The starting design is a 90-residue minibinder that lays its third strand alongside the N-terminal strand of its target, a head-tail adaptor protein from Selenomonadaceae. All structures and binding outcomes here are computed; none comes from measurement.

Target: MIVTSRMRHRINLRKPEDTMDDIHGYETSYTTVQTVWAEFLKPGFVSKTILGDAAAVEVTQGMRIRATTIGKGWRVSEGEHEYDVLHVDDTTPGEMILTTTEVHS

Starting design: MSERSEKFLIELFYSLLPSAKKIPGGPWYEASLSFEKDGKKISIEMQASLKNGEIIELEFLVLDNDRVIEDEEEIEKYLPIIEDYFRKNQ

Predicted complex (target, then binder):
């Protein structure tokens, strides 16, 4: 039996929805469908190839949650912070690890 | 966290289990307890996985006026307060 208090973030899982505006065309909006507890993991990094032969490094925020419905292209929010979901690792039964990057406006 | 606090949290969840709600998609259930003390709303939210009616894993959050307390030393100060409330209201 394990008693812990490691999931100290409440995050909103936000599903992408495309809406049609007769004047402006398609727009993607995000609707909160669930709020879950999450453990924020150490910052991660991904390499990107960019023009000019230099590799770029992008900082990611890992989030451990209990298994639920979420996928690449969703967003996650906590307070004023919003994150794009880049990857969902669901290989461990009962849990998922989200790889995200923060969206800045 | 002490063995006393762990035993208390397990006991608390079992006492709340008849009104606990199943979390969609898994074996987890959630329950909570809230009360006021010294002009503050103190809450504990718990989520536990059960197998054959037994708690396998228990996670909890302590809240002060609906804000999650993140500091582990501060959380430890609230647990005796929550236990005292629980014992007096059984």
């Amino acid at each position: 039996m394990i008693v812990t208090s490691r999931m100290r973030h409440r995050i909103n899982l936000r599903k992408p929805e495309d809406t049609m505006d007769d004047i402006h065309g398609y727009e993607t909006s995000y609707t909160t469908v669930q709020t879950v507890w999450a453990e924020f993991l150490k910052p991660g990094f991904v390499s990107k190839t960019i023009l000019g032969d230099a590799a770029a490094v992008e900082v990611t925020q890992g989030m451990r949650i209990r298994a639920t419905t979420i996928g690449k292209g969703w967003r996650v929010s906590e307070g004023e912070h919003e994150y794009d979901v880049l990857h969902v690792d669901d290989t461990t039964p009962g849990e998922m690890i989200l790889t995200t990057t923060e969206v800045h406006s | 966290m002490s063995e006393r606090s762990e035993k208390f949290l397990i006991e608390l969840f079992y006492s709340l289990l008849p009104s606990a709600k199943k979390i969609p998609g898994g074996p987890w259930y959630e329950a909570s307890l809230s009360f006021e003390k010294d002009g503050k709303k103190i809450s504990i939210e718990m989520q536990a996985s059960l197998k054959n009616g037994e708690i396998i894993e228990l996670e909890f959050l302590v809240l002060d006026n609906d804000r999650v307390i993140e500091d582990e030393e501060e959380i430890e100060k609230y647990l005796p307060i929550i236990e005292d409330y629980f014992r007096k209201n059984q």

Binder Ile56, Leu58 and Phe60 form backbone hydrogen bonds with target Ile2 and Thr4, while the first helix covers target Met1 and Val3. Binder Glu45 and Glu72 form salt bridges with target Arg10 and Arg8, respectively. Binder Leu61 rests on target Arg8 and Trp37, and binder Trp28 and Gln47 meet target Arg66.

Every replacement is made in the parent, the best binder design so far.

## Mutant 1

Claim: Glu70→Lys improves predicted binding. Agree or disagree?

Prediction: Disagree; it is about equal, and the parent stays. This loop residue bonds to target Arg8 through its backbone, which may explain why charge reversal is tolerated. Lysine adds contact with target His9 and a salt bridge to Glu78, without evident benefit.

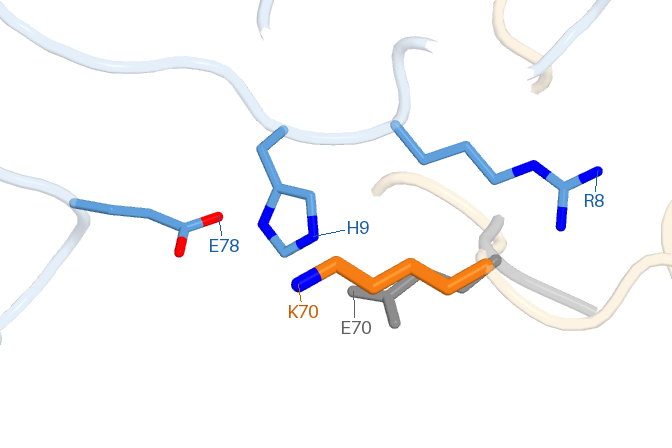
Glu70→Lys, with the old side chain gray, the new one orange, and target Arg8, His9 and Glu78 blue. Only one of the repeated predictions is pictured each time, with dashes for its possible hydrogen bonds; the text goes by what most predictions agree on, which may be fewer bonds.

## Mutant 2

Do Leu9→Ser, Trp28→Gln and Glu45→Ile together raise predicted binding?

Prediction: They don't; they lower it sharply. In the parent, Leu9 grazes target Val3, Trp28 lies against Arg66, and Glu45 contacts Arg10 and Trp37. The mutant cannot be placed reliably. Losing a salt bridge or an aromatic face could hurt, but their effects are not separated.

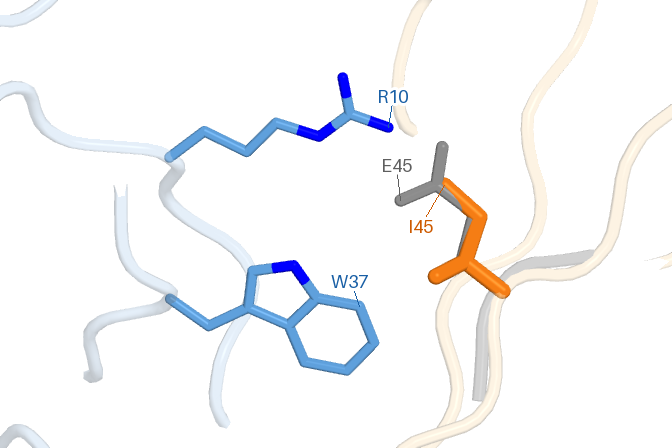
Glu45→Ile, laid onto the parent's pose, with target Arg10 and Trp37.

## Mutant 3

Is modelled binding worse or better with Glu45→Gln and Glu70→Tyr?

Prediction: Worse, with no dependable pose. Neutral glutamine cannot keep the second strand's salt bridge to target Arg10, a plausible cost, though the loop tyrosine may also contribute.

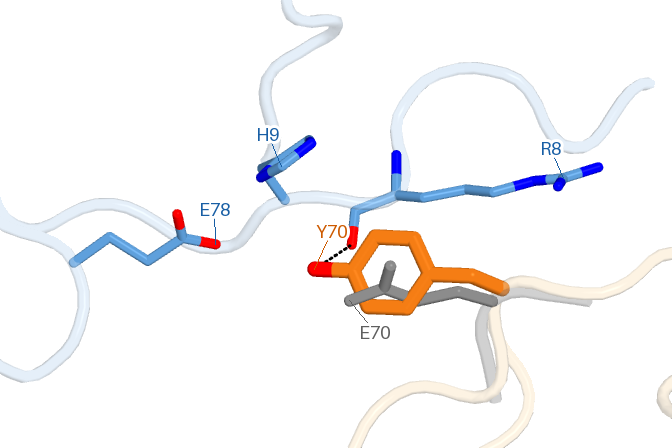
Glu70→Tyr with target Arg8, His9 and Glu78.

## Mutant 4

With Glu72→Asp, would the binder be expected to hold the target more firmly?

Prediction: Yes, more firmly, and this becomes the parent. The second-helix salt bridge to target Arg8 survives, and binder Val68 now touches that arginine too. The shorter acid may draw the surfaces closer.

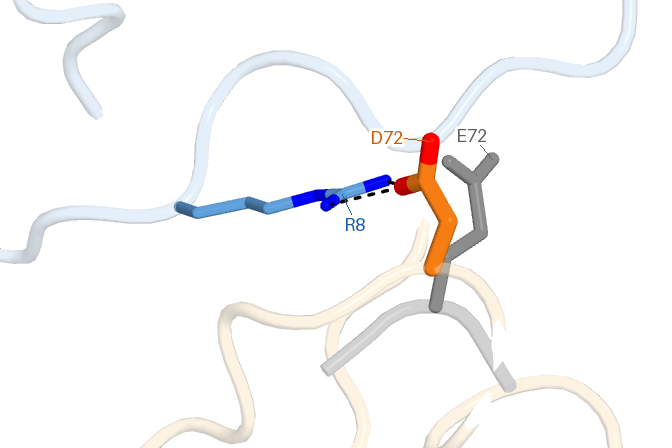
Glu72→Asp with target Arg8.

## Mutant 5

Does the mutant with Glu6→Leu, Leu58→Met and Leu61→Ile retain less predicted affinity than the parent?

Prediction: Yes, far less. The parent's Glu6 and Leu58 cover target Val3, and its Leu61 touches Arg8, Arg10 and Trp37. Reshaping these side chains may disturb the paired strands, but the new pose is uncertain and no single cause is isolated.

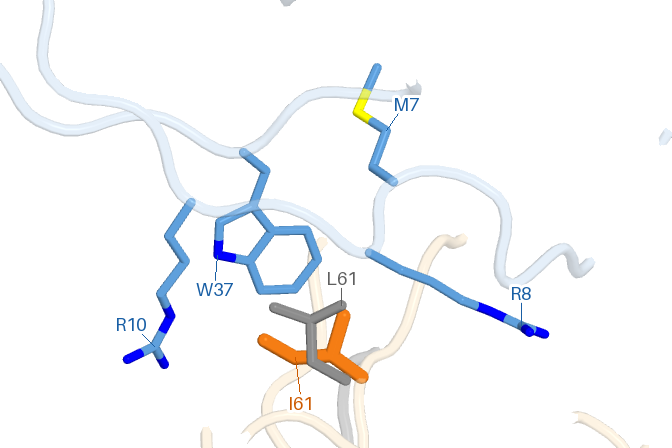
Leu61→Ile with target Met7, Arg8, Arg10 and Trp37.

## Mutant 6

Do Trp28→Glu and Asp72→Trp make a stronger or weaker predicted binder?

Prediction: A weaker one. Glu28 gains a salt bridge to target Arg66, while Trp72 trades the bridge to Arg8 for contact with Thr4. The pose shifts, bringing binder Met1, Glu6 and Ile10 onto target Ile2. Apparently the gains do not repay the losses.

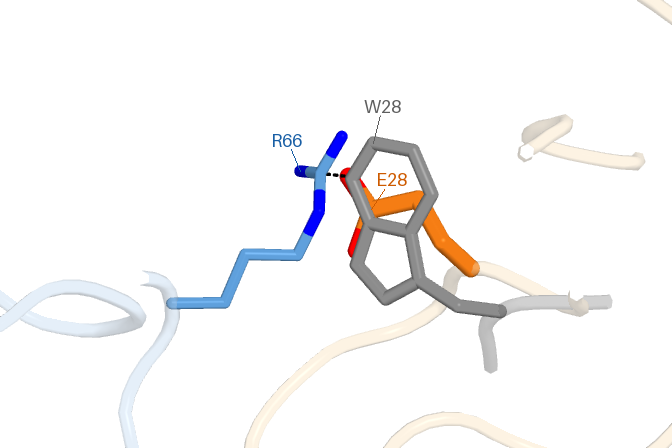
Trp28→Glu with target Arg66.

## Mutant 7

Claim: Ile55→Leu makes a better predicted binder. Agree or disagree?

Prediction: Disagree; it is about equal, so Ile55 stays. Both side chains rest against target Met1, suggesting that either hydrophobic shape serves.

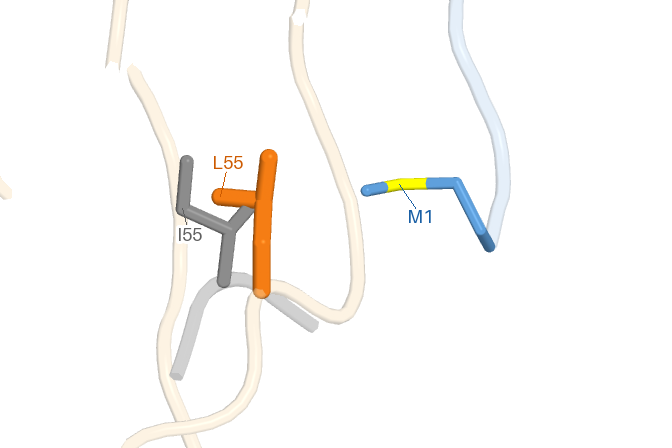
Ile55→Leu with target Met1.

## Mutant 8

Does Leu61→Trp raise computed binding?

Prediction: It does, giving a new parent. Leucine touches target Arg8, Arg10 and Trp37; tryptophan lies against Ser5 and Trp37 and hydrogen-bonds to the Met7 backbone. A broad ring with a hydrogen-bond donor seems suited to this partly polar patch.

The pose also shifts. Binder Met1, Glu6 and Ile10 move onto target Ile2, and binder Leu58 now pairs with target Met1 and Val3, a slide of one residue.

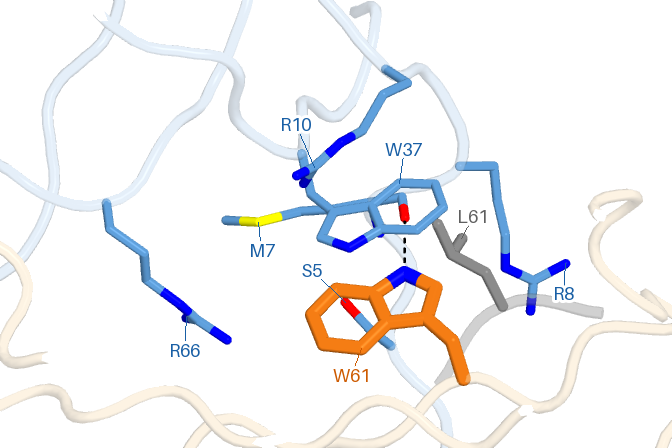
Leu61→Trp with target Ser5, Met7, Arg8, Arg10, Trp37 and Arg66.

## Mutant 9

Is predicted binding worse or better with Leu63→Val?

Prediction: Worse. Leucine reaches target Trp37 from the third strand, whereas valine makes no lasting target contact, probably because it is too short.

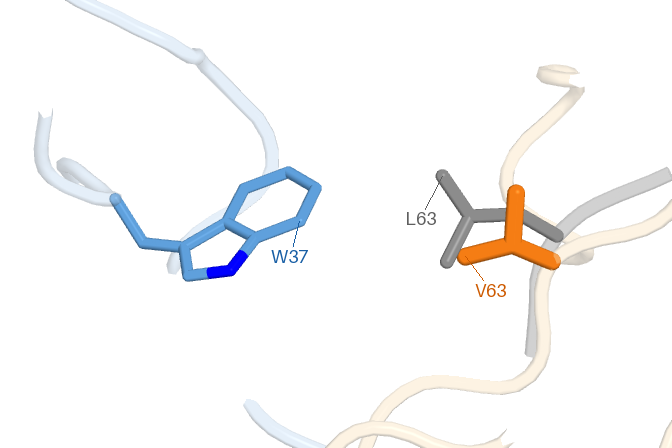
Leu63→Val with target Trp37.

## Mutant 10

Would Gln47→Lys give a firmer modelled hold?

Prediction: No, a far looser one, with no trustworthy pose. Glutamine hydrogen-bonds to target Arg66. Lysine cannot accept such a bond and brings a positive charge that likely repels the arginine.

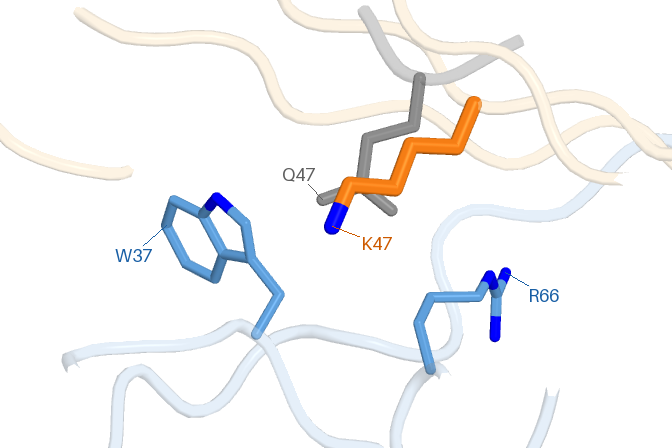
Gln47→Lys with target Trp37 and Arg66.

## Mutant 11

Does the Asp72→Tyr mutant retain less predicted affinity than the parent?

Prediction: No, about the same, and Asp72 stays. In this parent's shifted pose, the aspartate only brushes target Thr4, so there is apparently little to lose. Tyrosine contacts Thr4 more fully, to no clear advantage.

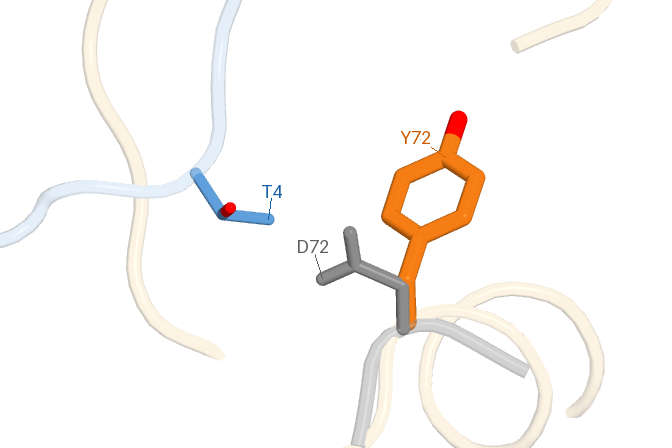
Asp72→Tyr with target Thr4.

## Mutant 12

With Trp28→Tyr, Gln47→Tyr and Ile56→Phe, is the binder predicted to be stronger or weaker?

Prediction: Neither; it is roughly equivalent, and the parent stays. Tyr28 keeps contact with target Arg66 and adds Gly94. Tyr47 exchanges the hydrogen bond to Arg66 for one to the Trp37 backbone, resting against both residues. Phe56 preserves backbone pairing with target Met1. Binder Pro24 gains contacts with target Gln34, Thr68 and Thr69, while binder Ile23 leaves Arg66. Gains and losses may cancel.

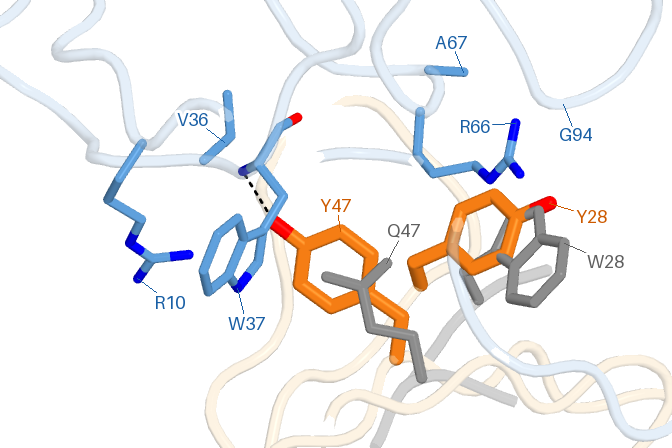
Gln47→Tyr and Trp28→Tyr with target residues including Trp37, Arg66 and Gly94.

## Mutant 13

Claim: Glu45→Lys, Ile56→Val and Phe60→Met improve predicted binding. Agree or disagree?

Prediction: Disagree; it is far worse, and the placement is uncertain. The parent's Glu45 hydrogen-bonds to target Trp37, Ile56 pairs with target Met1, and Phe60 covers target Ile2, Val3 and Thr4. A positive charge near target Arg10 and the missing ring are both plausible causes, neither tested alone.

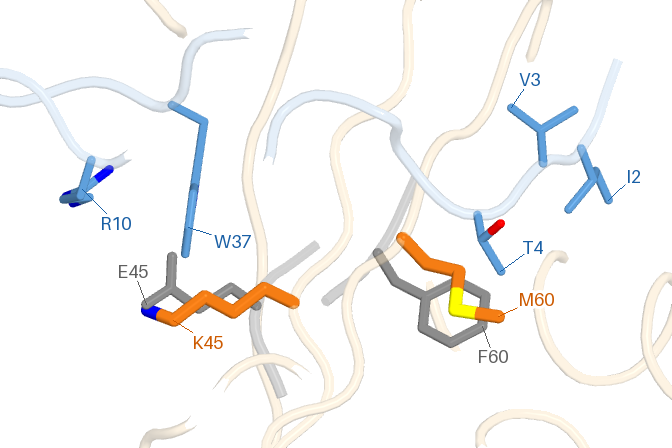
Phe60→Met and Glu45→Lys with target Ile2, Val3, Thr4, Arg10 and Trp37.

## Mutant 14

Do Glu6→Asp and Leu63→Lys raise modelled binding?

Prediction: They don't; they lower it greatly. Asp6 still touches target Ile2 and Lys63 still touches target Trp37, though binder Met1 loses Ile2. These modest contact changes do not explain so large a drop.

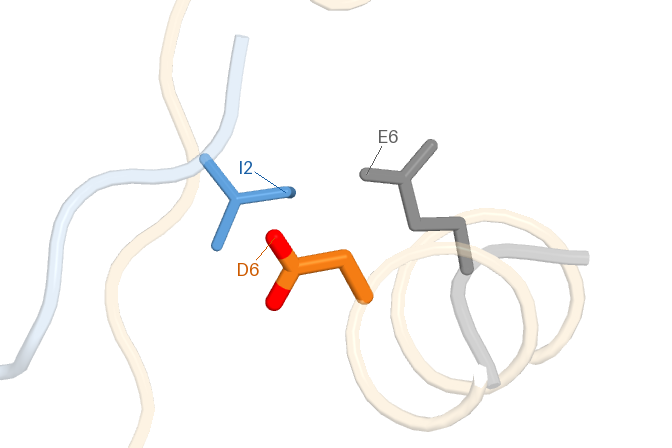
Glu6→Asp with target Ile2.

## Mutant 15

Is computed binding worse or better with Leu58→Tyr?

Prediction: Far worse, without a reliable pose. Leucine sits against target Ile2 while its backbone pairs with target Met1 and Val3. The bulkier tyrosine may force the strands apart.

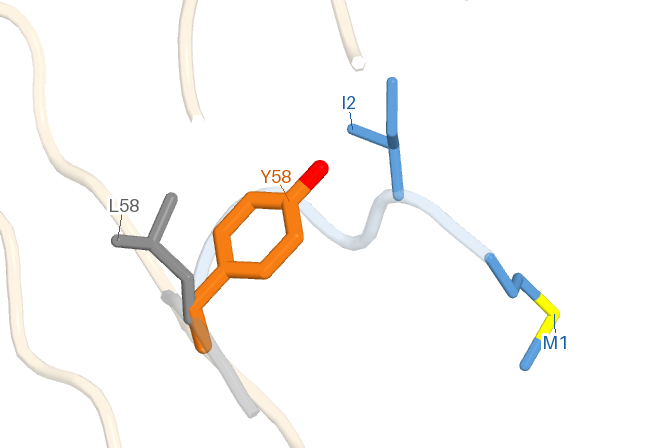
Leu58→Tyr with target Met1 and Ile2.

## Mutant 16

Would Ile23→Phe and Glu70→Trp be expected to tighten the binder's hold?

Prediction: Yes, and both carry forward. Phe23 keeps its loop's contact with target Arg66, and Trp70 lies against target Arg8, which glutamate only skims. Binder Pro24 and Trp28 also reach target Thr68 and Gly94, respectively. Aromatic faces pair well with arginine, so either replacement could be responsible.

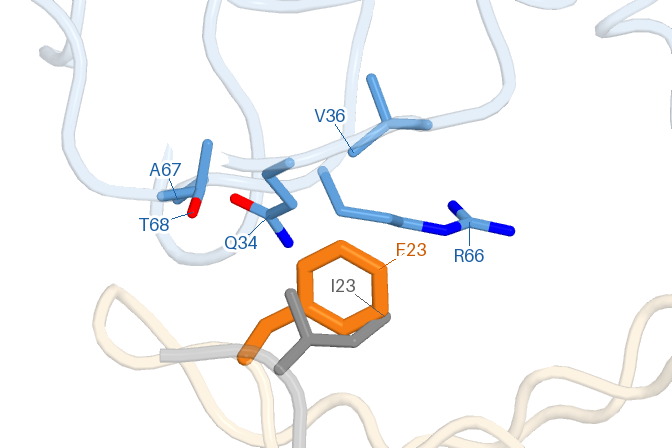
Ile23→Phe with target Gln34, Val36, Arg66, Ala67 and Thr68.

## Mutant 17

Does the mutant with Phe23→Leu, Glu76→Phe and Asp84→Asn retain less predicted affinity than the parent?

Prediction: No, it holds more, and all three are kept. Leu23 scarcely reaches target Arg66, but Phe76 meets target Thr4, where glutamate has no steady contact. Position 84 makes no lasting target contact either way. Binder Trp70 adds a backbone hydrogen bond to target Arg8 and contact with His9, binder Leu63 regains Trp37, and binder Glu59 loses Val3. The added packing may explain the gain, though no replacement is isolated.

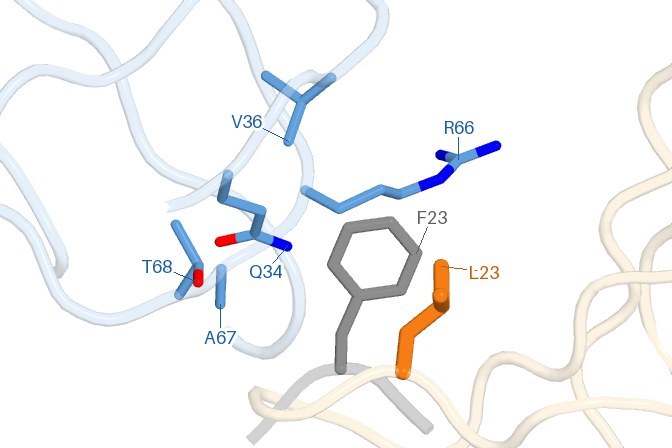
Phe23→Leu with target Gln34, Val36, Arg66, Ala67 and Thr68.

## What this target wants

Mutant 17 is the best design, predicted to bind far better than the start, with a confidently modelled interface. It carries Ile23→Leu, Leu61→Trp, Glu70→Trp, Glu72→Asp, Glu76→Phe and Asp84→Asn.

Final design: MSERSEKFLIELFYSLLPSAKKLPGGPWYEASLSFEKDGKKISIEMQASLKNGEIIELEFWVLDNDRVIWDDEEIFKYLPIIENYFRKNQ

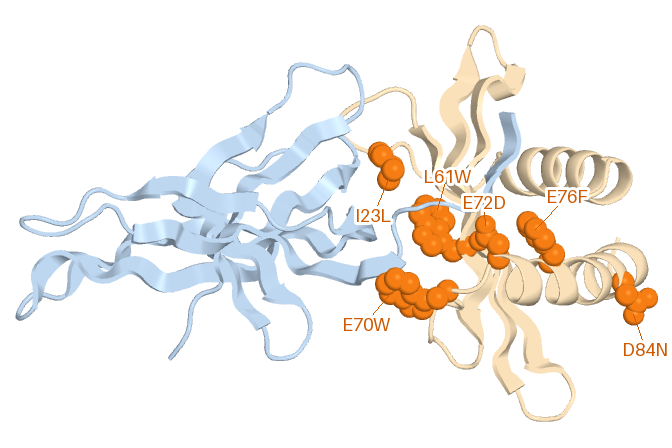
The final complex, with the target pale blue, the binder pale orange and side chains that differ from the start as orange spheres.

The predictions favor a binder strand whose positions 56, 58 and 60 pair with target Met1, Val3 and Ser5, with Leu58, Phe60 and the first helix covering target Ile2. Around target Trp37, they favor tryptophan at 61, leucine's reach at 63 and glutamate at 45, although 45 is only ever changed alongside other positions.

Target arginines are met by aromatic and polar partners: Trp28, Gln47 and Glu59 at Arg66, and Trp70 and Asp72 at Arg8, where the final model again shows a salt bridge. Hydrophobic Ile75 and Phe76 on the binder cover target Thr4.

The predictions argue against lysine at 47, tyrosine at 58 and valine at 63 and, less certainly, lysine at 45 or 63. Extra contacts alone do not guarantee better predicted binding.